# Tuning an antibody Fv against a PadR family regulator

An arginine beside the turn between two strands was the landmark of this site, within reach of both antibody chains. The target was a PadR family DNA-binding transcriptional regulator from Bacteroidota, possibly just one domain of it. All structures and effects here came from computer prediction, with nothing measured.

Target: MSSSKLLKGSLATIVLRLLEENDRMYGYEITQKVKELTAGEFKITEGALYPTLHKLEAEGLLTTETQPVDGRVRKYYSLTKEGNAAARSKVTELEEFIISLQKVLNPKLGLG

Starting Fv: VH: EVQLQQSGTVLARPGASVKMSCEASGYTYKDVQIHWVKQRPGQGLEWIGAIVPEEGVTSYIQKFKGKAKLTAVTSTTSVYMELSSLTNEDSAVYYCTLYNDDIGLEYWGQGTLVTVSA VL: EIVLTQSPVTLSVTPGDSVSLSCRASRDVGDELHWFQQTSHESPRLLIKYADELASGIPSRFSGSGSGTDFTLSINSVETEDFGMYFCQQDGISPVTFGGGTKLEIK

Predicted structure:
């Protein structure tokens, strides 16, 4: 079973976290960073990623800039001030959810 | 329905300039770009550059700097490419494509044939 | 700049055959390799993006695989509408470049 399907519901939080850790990224860079961090176990498709990016931008959590690069124009995403705050909040919520799940799946660990 | 309509066939002499158009319609995508690609008979496809119509931002590969000039009219959906100092090597079909990060290069114009002959 | 070498140059098959087309990059382009089809007198058509993602509206008989320098387009059970030219394109390393193409023709 691909872990990418399990993470699809948390994609906004993943994006916010990556942009908190990296000054700016373009969309393909985001997919590759997830692949790298998970040793290839996770794959986020462009079809899932870009609607999430557009939603976060519309909510004022991301800002964008364009940069011409030798025949191309790339769109980079960065967090706004509101996006940084949302990233911290959403990451905390996800961490708490994971801890709760771990208690259900392996109660002998007792992680708090 | 997304459509990219390109201007018609051009016959030109060496040393002249030609300006062709690409009109994109039928979409609600945001953050779109128009990309341009050259296809000479028997030589496959060659990238030229890109324009962001809303901003007028352009980028060219080195080979086409000074050869191609991309412009957009901010009050319309029209993008133009001008080729200058034409030679026989400029004889080709020129395609425009609609791009954004969601769709990639899914939508192409029908192409504009440019023939340069003495 | 990156050279994309496609092989074979021409592939003659009968409808119903399954085929694989190769694209080799002169340097590692990650997964930023895309495949296009061009049938006679038509604009290129995007088939596969990012090595293995089907483009919108593309039949599932098309698939892509590979990473880095070696990439494959597979067509499972070729249909008569599939004959034409196939190009790979990379945008991992500027400038954007295309392969020379593979012609898929009826035997």
């Amino acid at each position: 079973m691909s872990s990418s399907k399990l993470l699809k519901g948390s994609l906004a939080t993943i994006v916010l976290r990556l942009l908190e850790e990296n000054d700016r990224m373009y969309g393909y860079e985001i997919t590759q960073k997830v692949k790298e961090l998970t040793a290839g176990e996770f794959k986020i498709t462009e079809g899932a990623l870009y609607p999430t990016l557009h939603k976060l931008e519309a909510e004022g959590l991301l800002t964008t800039e364009t940069q011409p690069v030798d025949g191309r124009v790339r769109k980079y995403y960065s967090l706004t001030k509101e996006g940084n705050a949302a990233a911290r909040s959403k990451v905390t919520e996800l961490e708490e959810f994971i801890i709760s799940l771990q208690k259900v799946l392996n109660p002998k660990l007792g992680l708090g | 329905e997304v459509q990219l309509q390109q201007s018609g066939t051009v016959l030109a002499r060496p040393g002249a300039s030609v300006k062709m158009s690409c009109e994109a319609s039928g979409y609600t995508y945001k953050d779109v770009q128009i990309h341009w690609v050259k296809q000479r008979p028997g030589q496959g496809l060659e990238w030229i550059g890109a324009i962001v119509p809303e901003e007028g931002v352009t980028s060219y590969i080195q080979k086409f700097k000074g050869k191609a000039k991309l412009t957009a009219v901010t009050s319309t959906t029209s993008v133009y490419m001008e080729l200058s100092s034409l030679t026989n090597e400029d004889s080709a079909v020129y395609y425009c494509t609609l791009y954004n990060d969601d769709i990639g290069l899914e939508y192409w114009g029908q192409g504009t044939l440019v023939t340069v002959s003495a | 700049e990156i050279v994309l070498t496609q092989s074979p140059v021409t592939l003659s098959v009968t409808p119903g055959d399954s085929v694989s087309l190769s694209c080799r990059a002169s340097r590692d382009v990650g997964d930023e390799l895309h495949w296009f089809q061009q049938t006679s007198h038509e604009s290129p058509r995007l088939l596969i993006k990012y090595a293995d993602e089907l483009a919108s509206g593309i039949p599932s008989r098309f698939s892509g695989s590979g990473s880095g320098t070696d990439f494959t387009l597979s067509i499972n059970s070729v249909e008569t509408e599939d004959f034409g030219m196939y190009f790979c394109q990379q945008d991992g390393i500027s400038p954007v470049t295309f392969g020379g193409g593979t012609k898929l023709e009826i035997k």

Numbering is sequential along each chain. Antibody residues are marked heavy-chain or light-chain, and unmarked residues are the target's. That arginine, R72, belonged to a hairpin running from T66 to Y77, next to a helical face bearing Y28, E46 and Y50. Each trial was compared with the best design so far, called the reference.

## Trial 1

In the light-chain G30N, I93E and S94G variant, predicted binding was stronger than in the starting design. Light-chain position 30, in CDR-L1, went from grazing Y28 to hydrogen bonding with T31. In CDR-L3, light-chain E93 packed against Y28, where isoleucine had made no lasting contact, and light-chain G94 traded packing on D70 for a backbone hydrogen bond to R72. Glycine's flexibility may have let the loop approach the hairpin. All three mutations were carried forward as the reference.

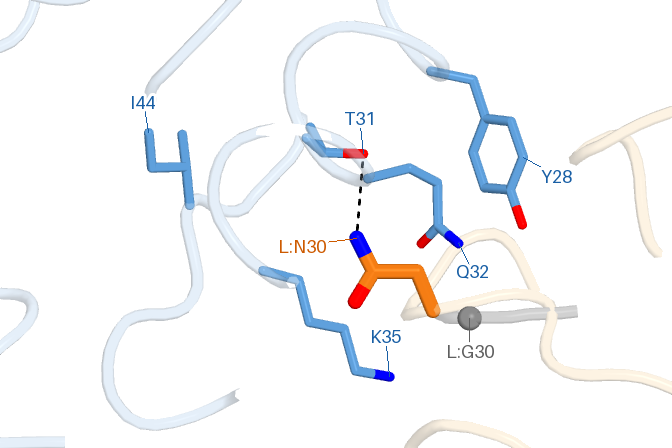
Light-chain G30N near Y28 and T31, with the old binder laid onto the new pose; in close-ups the old side chain is gray, the new one orange and target residues blue. In every panel, a dashed line is a polar contact in that particular model; the text goes by what most predictions agree on, which may be fewer bonds.

## Trial 2

Introducing heavy-chain S59P with light-chain V29N, E53G and D91E left predicted affinity about the same, so the reference stayed. In CDR-H2, heavy-chain S59 had hydrogen bonded to the backbone of V69, G71 and R72. Proline lost those bonds but extended the packing to V73, perhaps compensating. The pose shifted, light-chain E91 added a backbone bond to R74, and light-chain positions 29 and 53 lost only faint contacts.

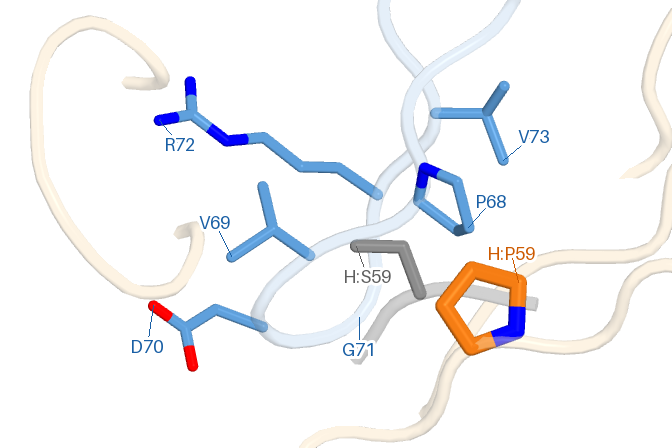
Heavy-chain S59P beside P68, G71, R72 and V73.

## Trial 3

With heavy-chain S59G and D101E plus light-chain N30L and G94L, modelled binding dropped sharply. No reliable pose emerged, so the new contacts were unknown. The mutations removed side chains that had bonded to the hairpin and T31, and put bulk where glycine had approached R72. Any of these could have mattered.

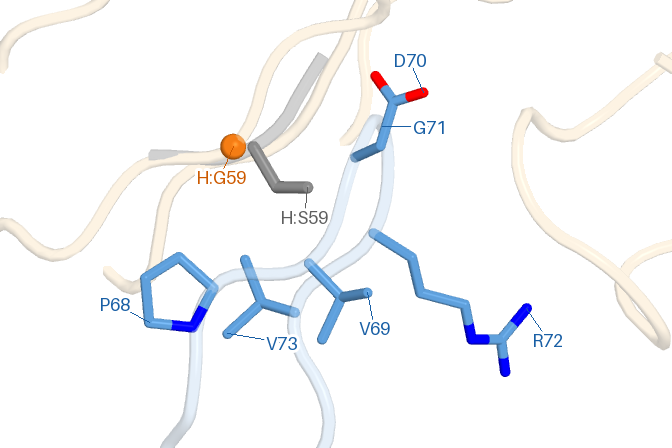
Heavy-chain S59G and the target stretch from P68 to V73.

## Trial 4

Heavy-chain A50T and T58D with light-chain N30Y and P95N seemed to diminish predicted affinity. Heavy-chain T50 gained bonds to G71 and packed against R72 and V73, while heavy-chain position 58 remained marginal. However, light-chain Y30 lost the T31 bond, and light-chain N95 only brushed D70, where proline had packed. Those losses may have outweighed the gains.

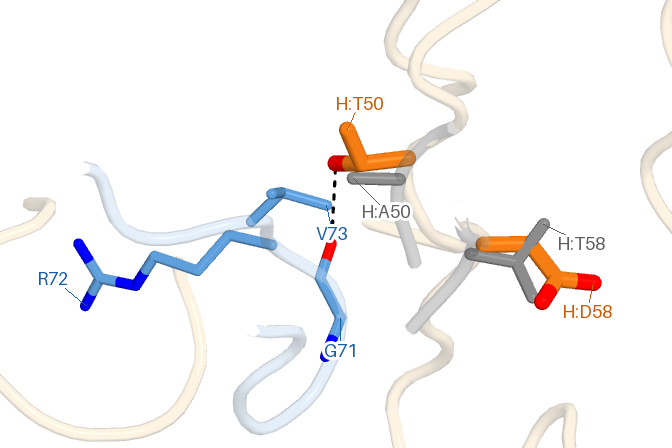
Heavy-chain A50T and T58D with G71, R72 and V73.

## Trial 5

In the heavy-chain D31Y and D101N, light-chain N30H and D31V variant, computed binding was weaker than in the reference. In CDR-H1, heavy-chain Y31 escaped a like-charge approach to E57 but replaced the K75 salt bridge with simple packing. Heavy-chain N101 still lay against Y50. Light-chain H30 lost T31, and light-chain V31 moved from T45 to Y28. The missing polar contacts were a plausible cost.

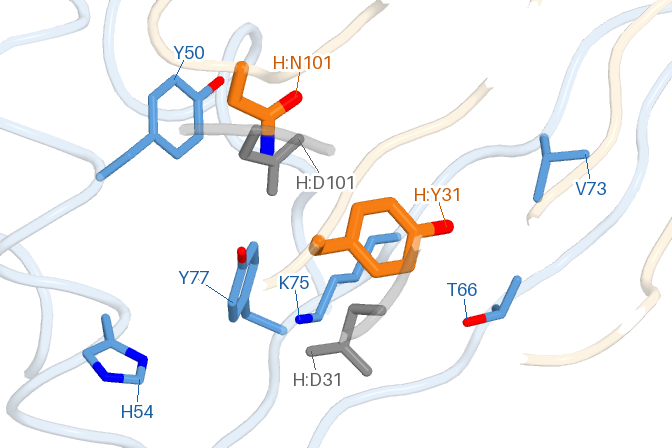
Heavy-chain D101N and D31Y near Y50, H54 and K75.

## Trial 6

Introducing heavy-chain Q33F, E55Q, T58Y and S59Q greatly lowered predicted affinity. Heavy-chain F33 packed along the hairpin but could not replace glutamine's bond to the V73 backbone, and heavy-chain Q59 lost serine's bonds. Heavy-chain Q55 kept its T66 bond, while heavy-chain Y58 made no stable contact. The pose shifted and framework bonds to G71 disappeared, suggesting that the larger side chains had displaced the hairpin.

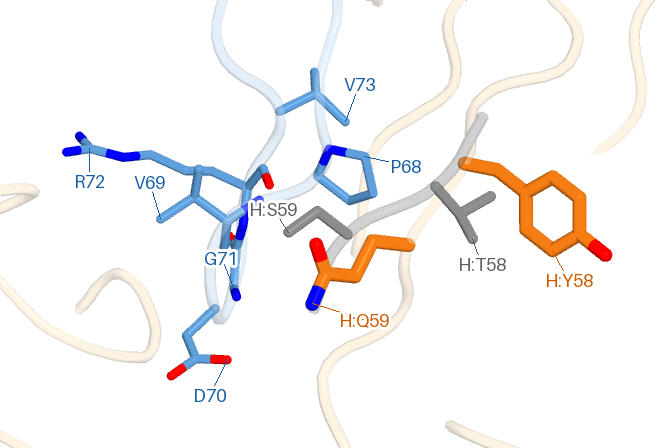
Heavy-chain S59Q and T58Y beside P68, G71 and R72.

## Trial 7

Heavy-chain Q33L, A50F and S59V were tried together, and modelled binding fell steeply. The complex could not be placed with confidence. Hydrophobic groups had replaced the glutamine and serine that bonded to the hairpin backbone, and a ring had replaced the alanine near G71. Crowding and unpaired backbone groups were possible explanations.

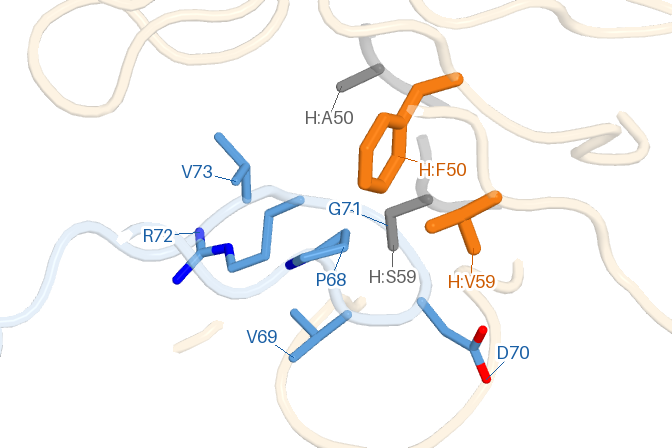
Heavy-chain S59V and A50F with the hairpin from P68 to V73.

## Trial 8

Heavy-chain A50E with light-chain G92M and G94S appeared to weaken predicted affinity severely, leaving no dependable pose. The two light-chain glycines had bonded through their backbones to R74 and R72, and side chains might have disturbed that geometry. Placing a charge close to the hydrophobic V73 could also have been costly.

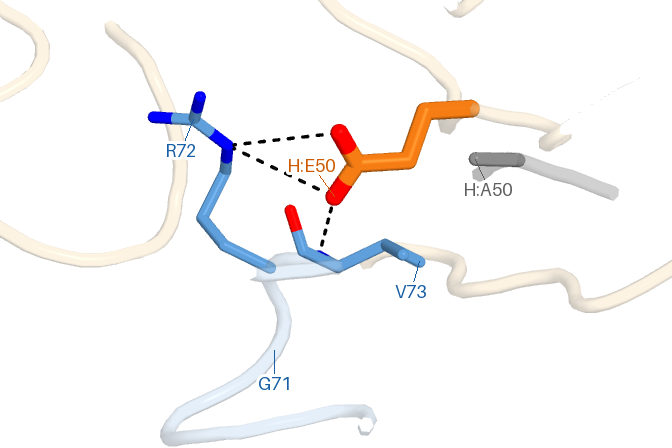
Heavy-chain A50E with G71, R72 and V73.

## Trial 9

In the heavy-chain T58W and D101E, light-chain D28N and D31S variant, predicted binding was about as strong as in the reference, which was retained. In CDR-H3, heavy-chain E101 kept Y50 and reached far enough to bond with Y77. Heavy-chain W58 remained peripheral. Light-chain N28 lost its Y28 bond and K35 salt bridge, while light-chain S31 picked up Y28. Light-chain N30 also lost its T31 bond, so that bond looked dispensable here.

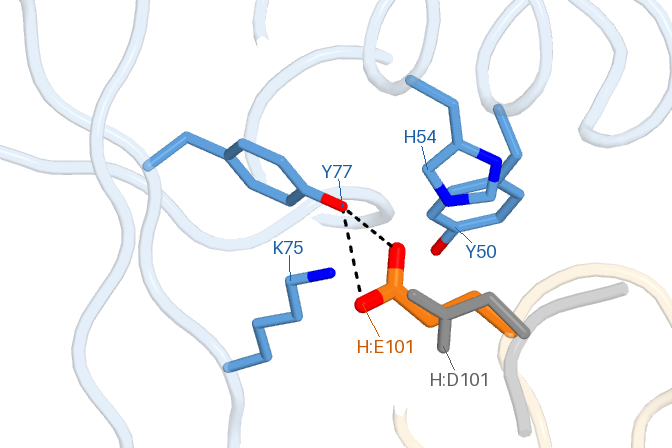
Heavy-chain D101E near Y50 and Y77.

## Trial 10

Introducing heavy-chain E55Q with light-chain N30H, D91W and G94W lowered computed affinity. The hydrogen bonds from heavy-chain position 55 to T66 and light-chain position 30 to T31 were lost. Light-chain W91 kept its backbone bond and packed against R72, but light-chain W94 exchanged its R72 bond for packing on D70 and G71. The pose shifted and CDR-H2 lost packing, perhaps because the bulky rings pushed the hairpin aside.

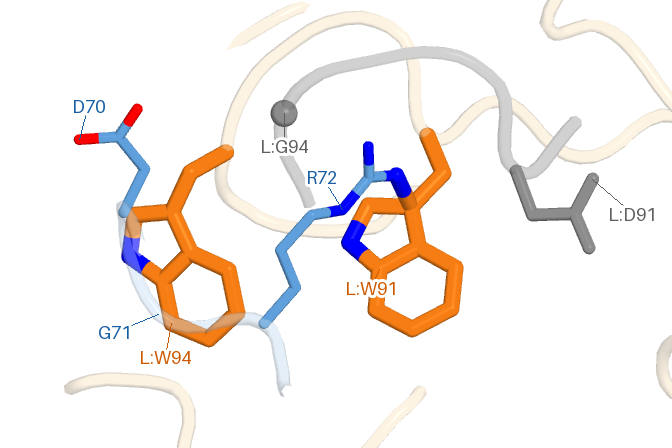
Light-chain G94W and D91W beside D70, G71 and R72.

## Trial 11

With heavy-chain Q33F and D102N plus light-chain G92Q and V96Y, modelled binding dropped heavily. Heavy-chain F33 packed against V73 without glutamine's backbone bond, and light-chain Q92 lost R74. In a shifted pose, heavy-chain N102 left H54 for G27, E46 and Y50, while light-chain Y96 stayed against R72. The added packing apparently did not offset the disturbance along the hairpin.

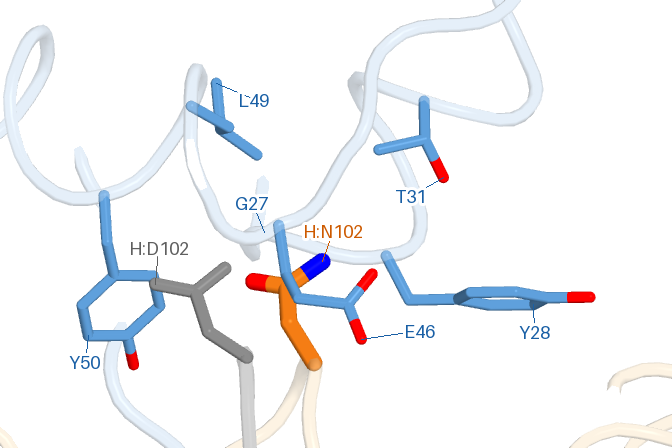
Heavy-chain D102N near G27, E46 and Y50, with the old binder laid onto the new pose.

## Trial 12

Heavy-chain S59N and D102E with light-chain Y50P and G92L seemed to cut predicted affinity drastically. The original residues had contacted the hairpin turn, H54, E46 and R74, respectively. With no trustworthy pose, the cause remained open, though this was another poor result for a side chain at light-chain position 92.

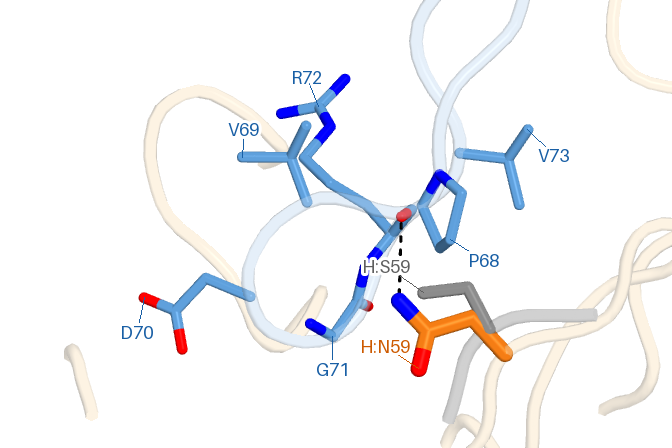
Heavy-chain S59N with the turn around G71 and R72.

## Trial 13

In the heavy-chain N100H, I103L and L105D, light-chain E53R variant, predicted binding was stronger than in the reference. In CDR-L2, light-chain position 53 went from skimming G47 to a salt bridge with E46, a charge reversal that suited this acidic spot. As the pose shifted, heavy-chain H100 and L103, whose predecessors had made no stable contact, both packed against Y50. Heavy-chain D105 stayed off the target. All four mutations entered the new reference, with their individual contributions unresolved.

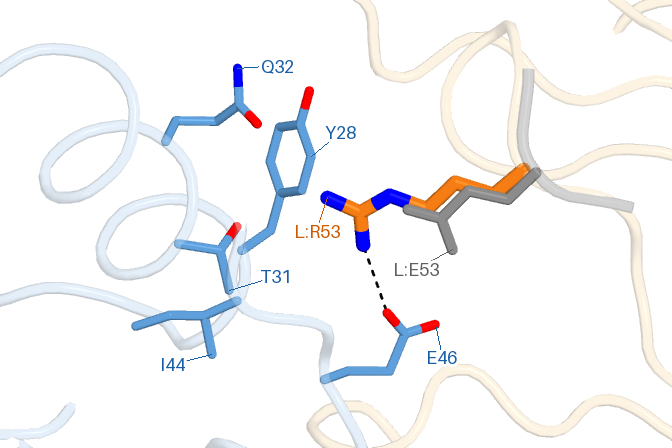
Light-chain E53R near Y28 and E46, with the old binder laid onto the new pose.

## Trial 14

Introducing heavy-chain V52P with light-chain D91E and G94S lowered predicted affinity. Heavy-chain P52 still packed against V73. Light-chain S94 gained a bond to the V69 backbone and packing on D70, where glycine had only light contact. However, light-chain E91 lost its backbone bond to R74, and CDR-L1 lost contacts with Y26 and Y28, which may have cost more.

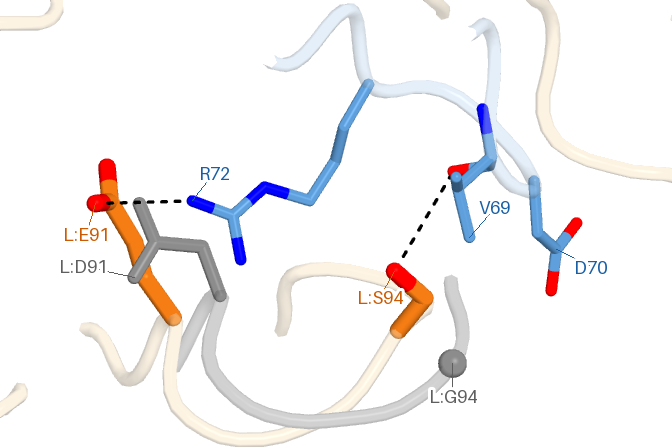
Light-chain D91E and G94S near V69, D70 and R72.

## Trial 15

Heavy-chain T28K, V32P and D101P were tried with light-chain D31G, and modelled binding rose. Heavy-chain positions 28 and 32 made no stable target contact before or after. Heavy-chain P101 kept its packing on K75 but lost the bond to that backbone. Light-chain G31 gained a backbone bond to Y28, which aspartate had only grazed, and heavy-chain K30 formed a salt bridge with E57. The contacts alone did not clearly explain the gain, though the prolines may have stiffened their loops. All four mutations were kept.

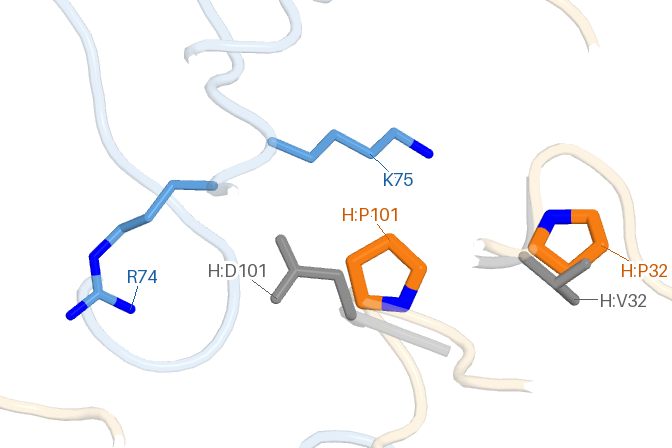
Heavy-chain D101P and V32P with R74 and K75.

## The resulting design

The best design overall combined the mutations from trials 1, 13 and 15. Its predicted binding was far better than at the start, with a confidently modelled interface.

Final Fv: VH: EVQLQQSGTVLARPGASVKMSCEASGYKYKDPQIHWVKQRPGQGLEWIGAIVPEEGVTSYIQKFKGKAKLTAVTSTTSVYMELSSLTNEDSAVYYCTLYHPDLGDEYWGQGTLVTVSA VL: EIVLTQSPVTLSVTPGDSVSLSCRASRDVNGELHWFQQTSHESPRLLIKYADRLASGIPSRFSGSGSGTDFTLSINSVETEDFGMYFCQQDGEGPVTFGGGTKLEIK

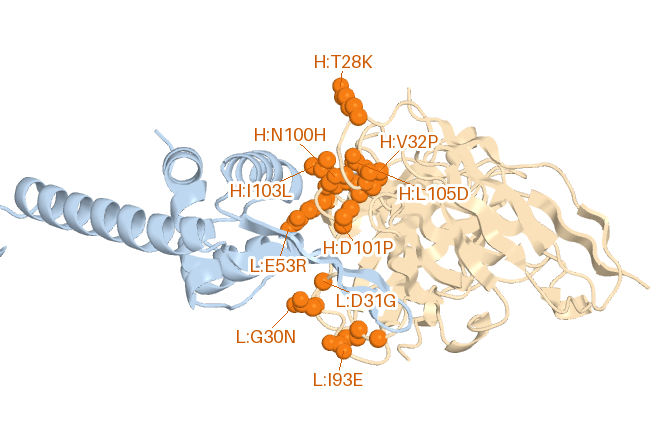
The final complex, with the target pale blue, the binder pale orange and side chains that differ from the start as orange spheres.

## What this target wanted

The predictions favored a close fit around the hairpin, although mutations always came in groups, so each preference is an inference. Light-chain D91, G92, G94 and V96 held G71, R72 and R74 through backbone hydrogen bonds, and every variant replacing either glycine fared worse. Opposite them, the predictions favored glutamine at heavy-chain position 33, a small alanine at 50 and serine at 59, where only proline appeared in a variant that held level. Bulky substitutions around this turn are best avoided, even when they add packing.

The exposed tyrosines suited rings and hydrophobic groups, with heavy-chain Y29, H100 and L103 against Y50, and light-chain Y50 against Y28. Light-chain N30 and G31 also bonded to Y28 through their backbones, and variants with leucine, tyrosine or histidine at light-chain position 30 all fell behind.

Elsewhere, the predictions favored complementary charges. Basic light-chain K49 and R53 met E46, and heavy-chain K30 and K65 met E57 and D70. Acidic heavy-chain D31 and D102 met K75, and light-chain E32 met R74. These pairings are worth preserving along with the snug fit at the hairpin.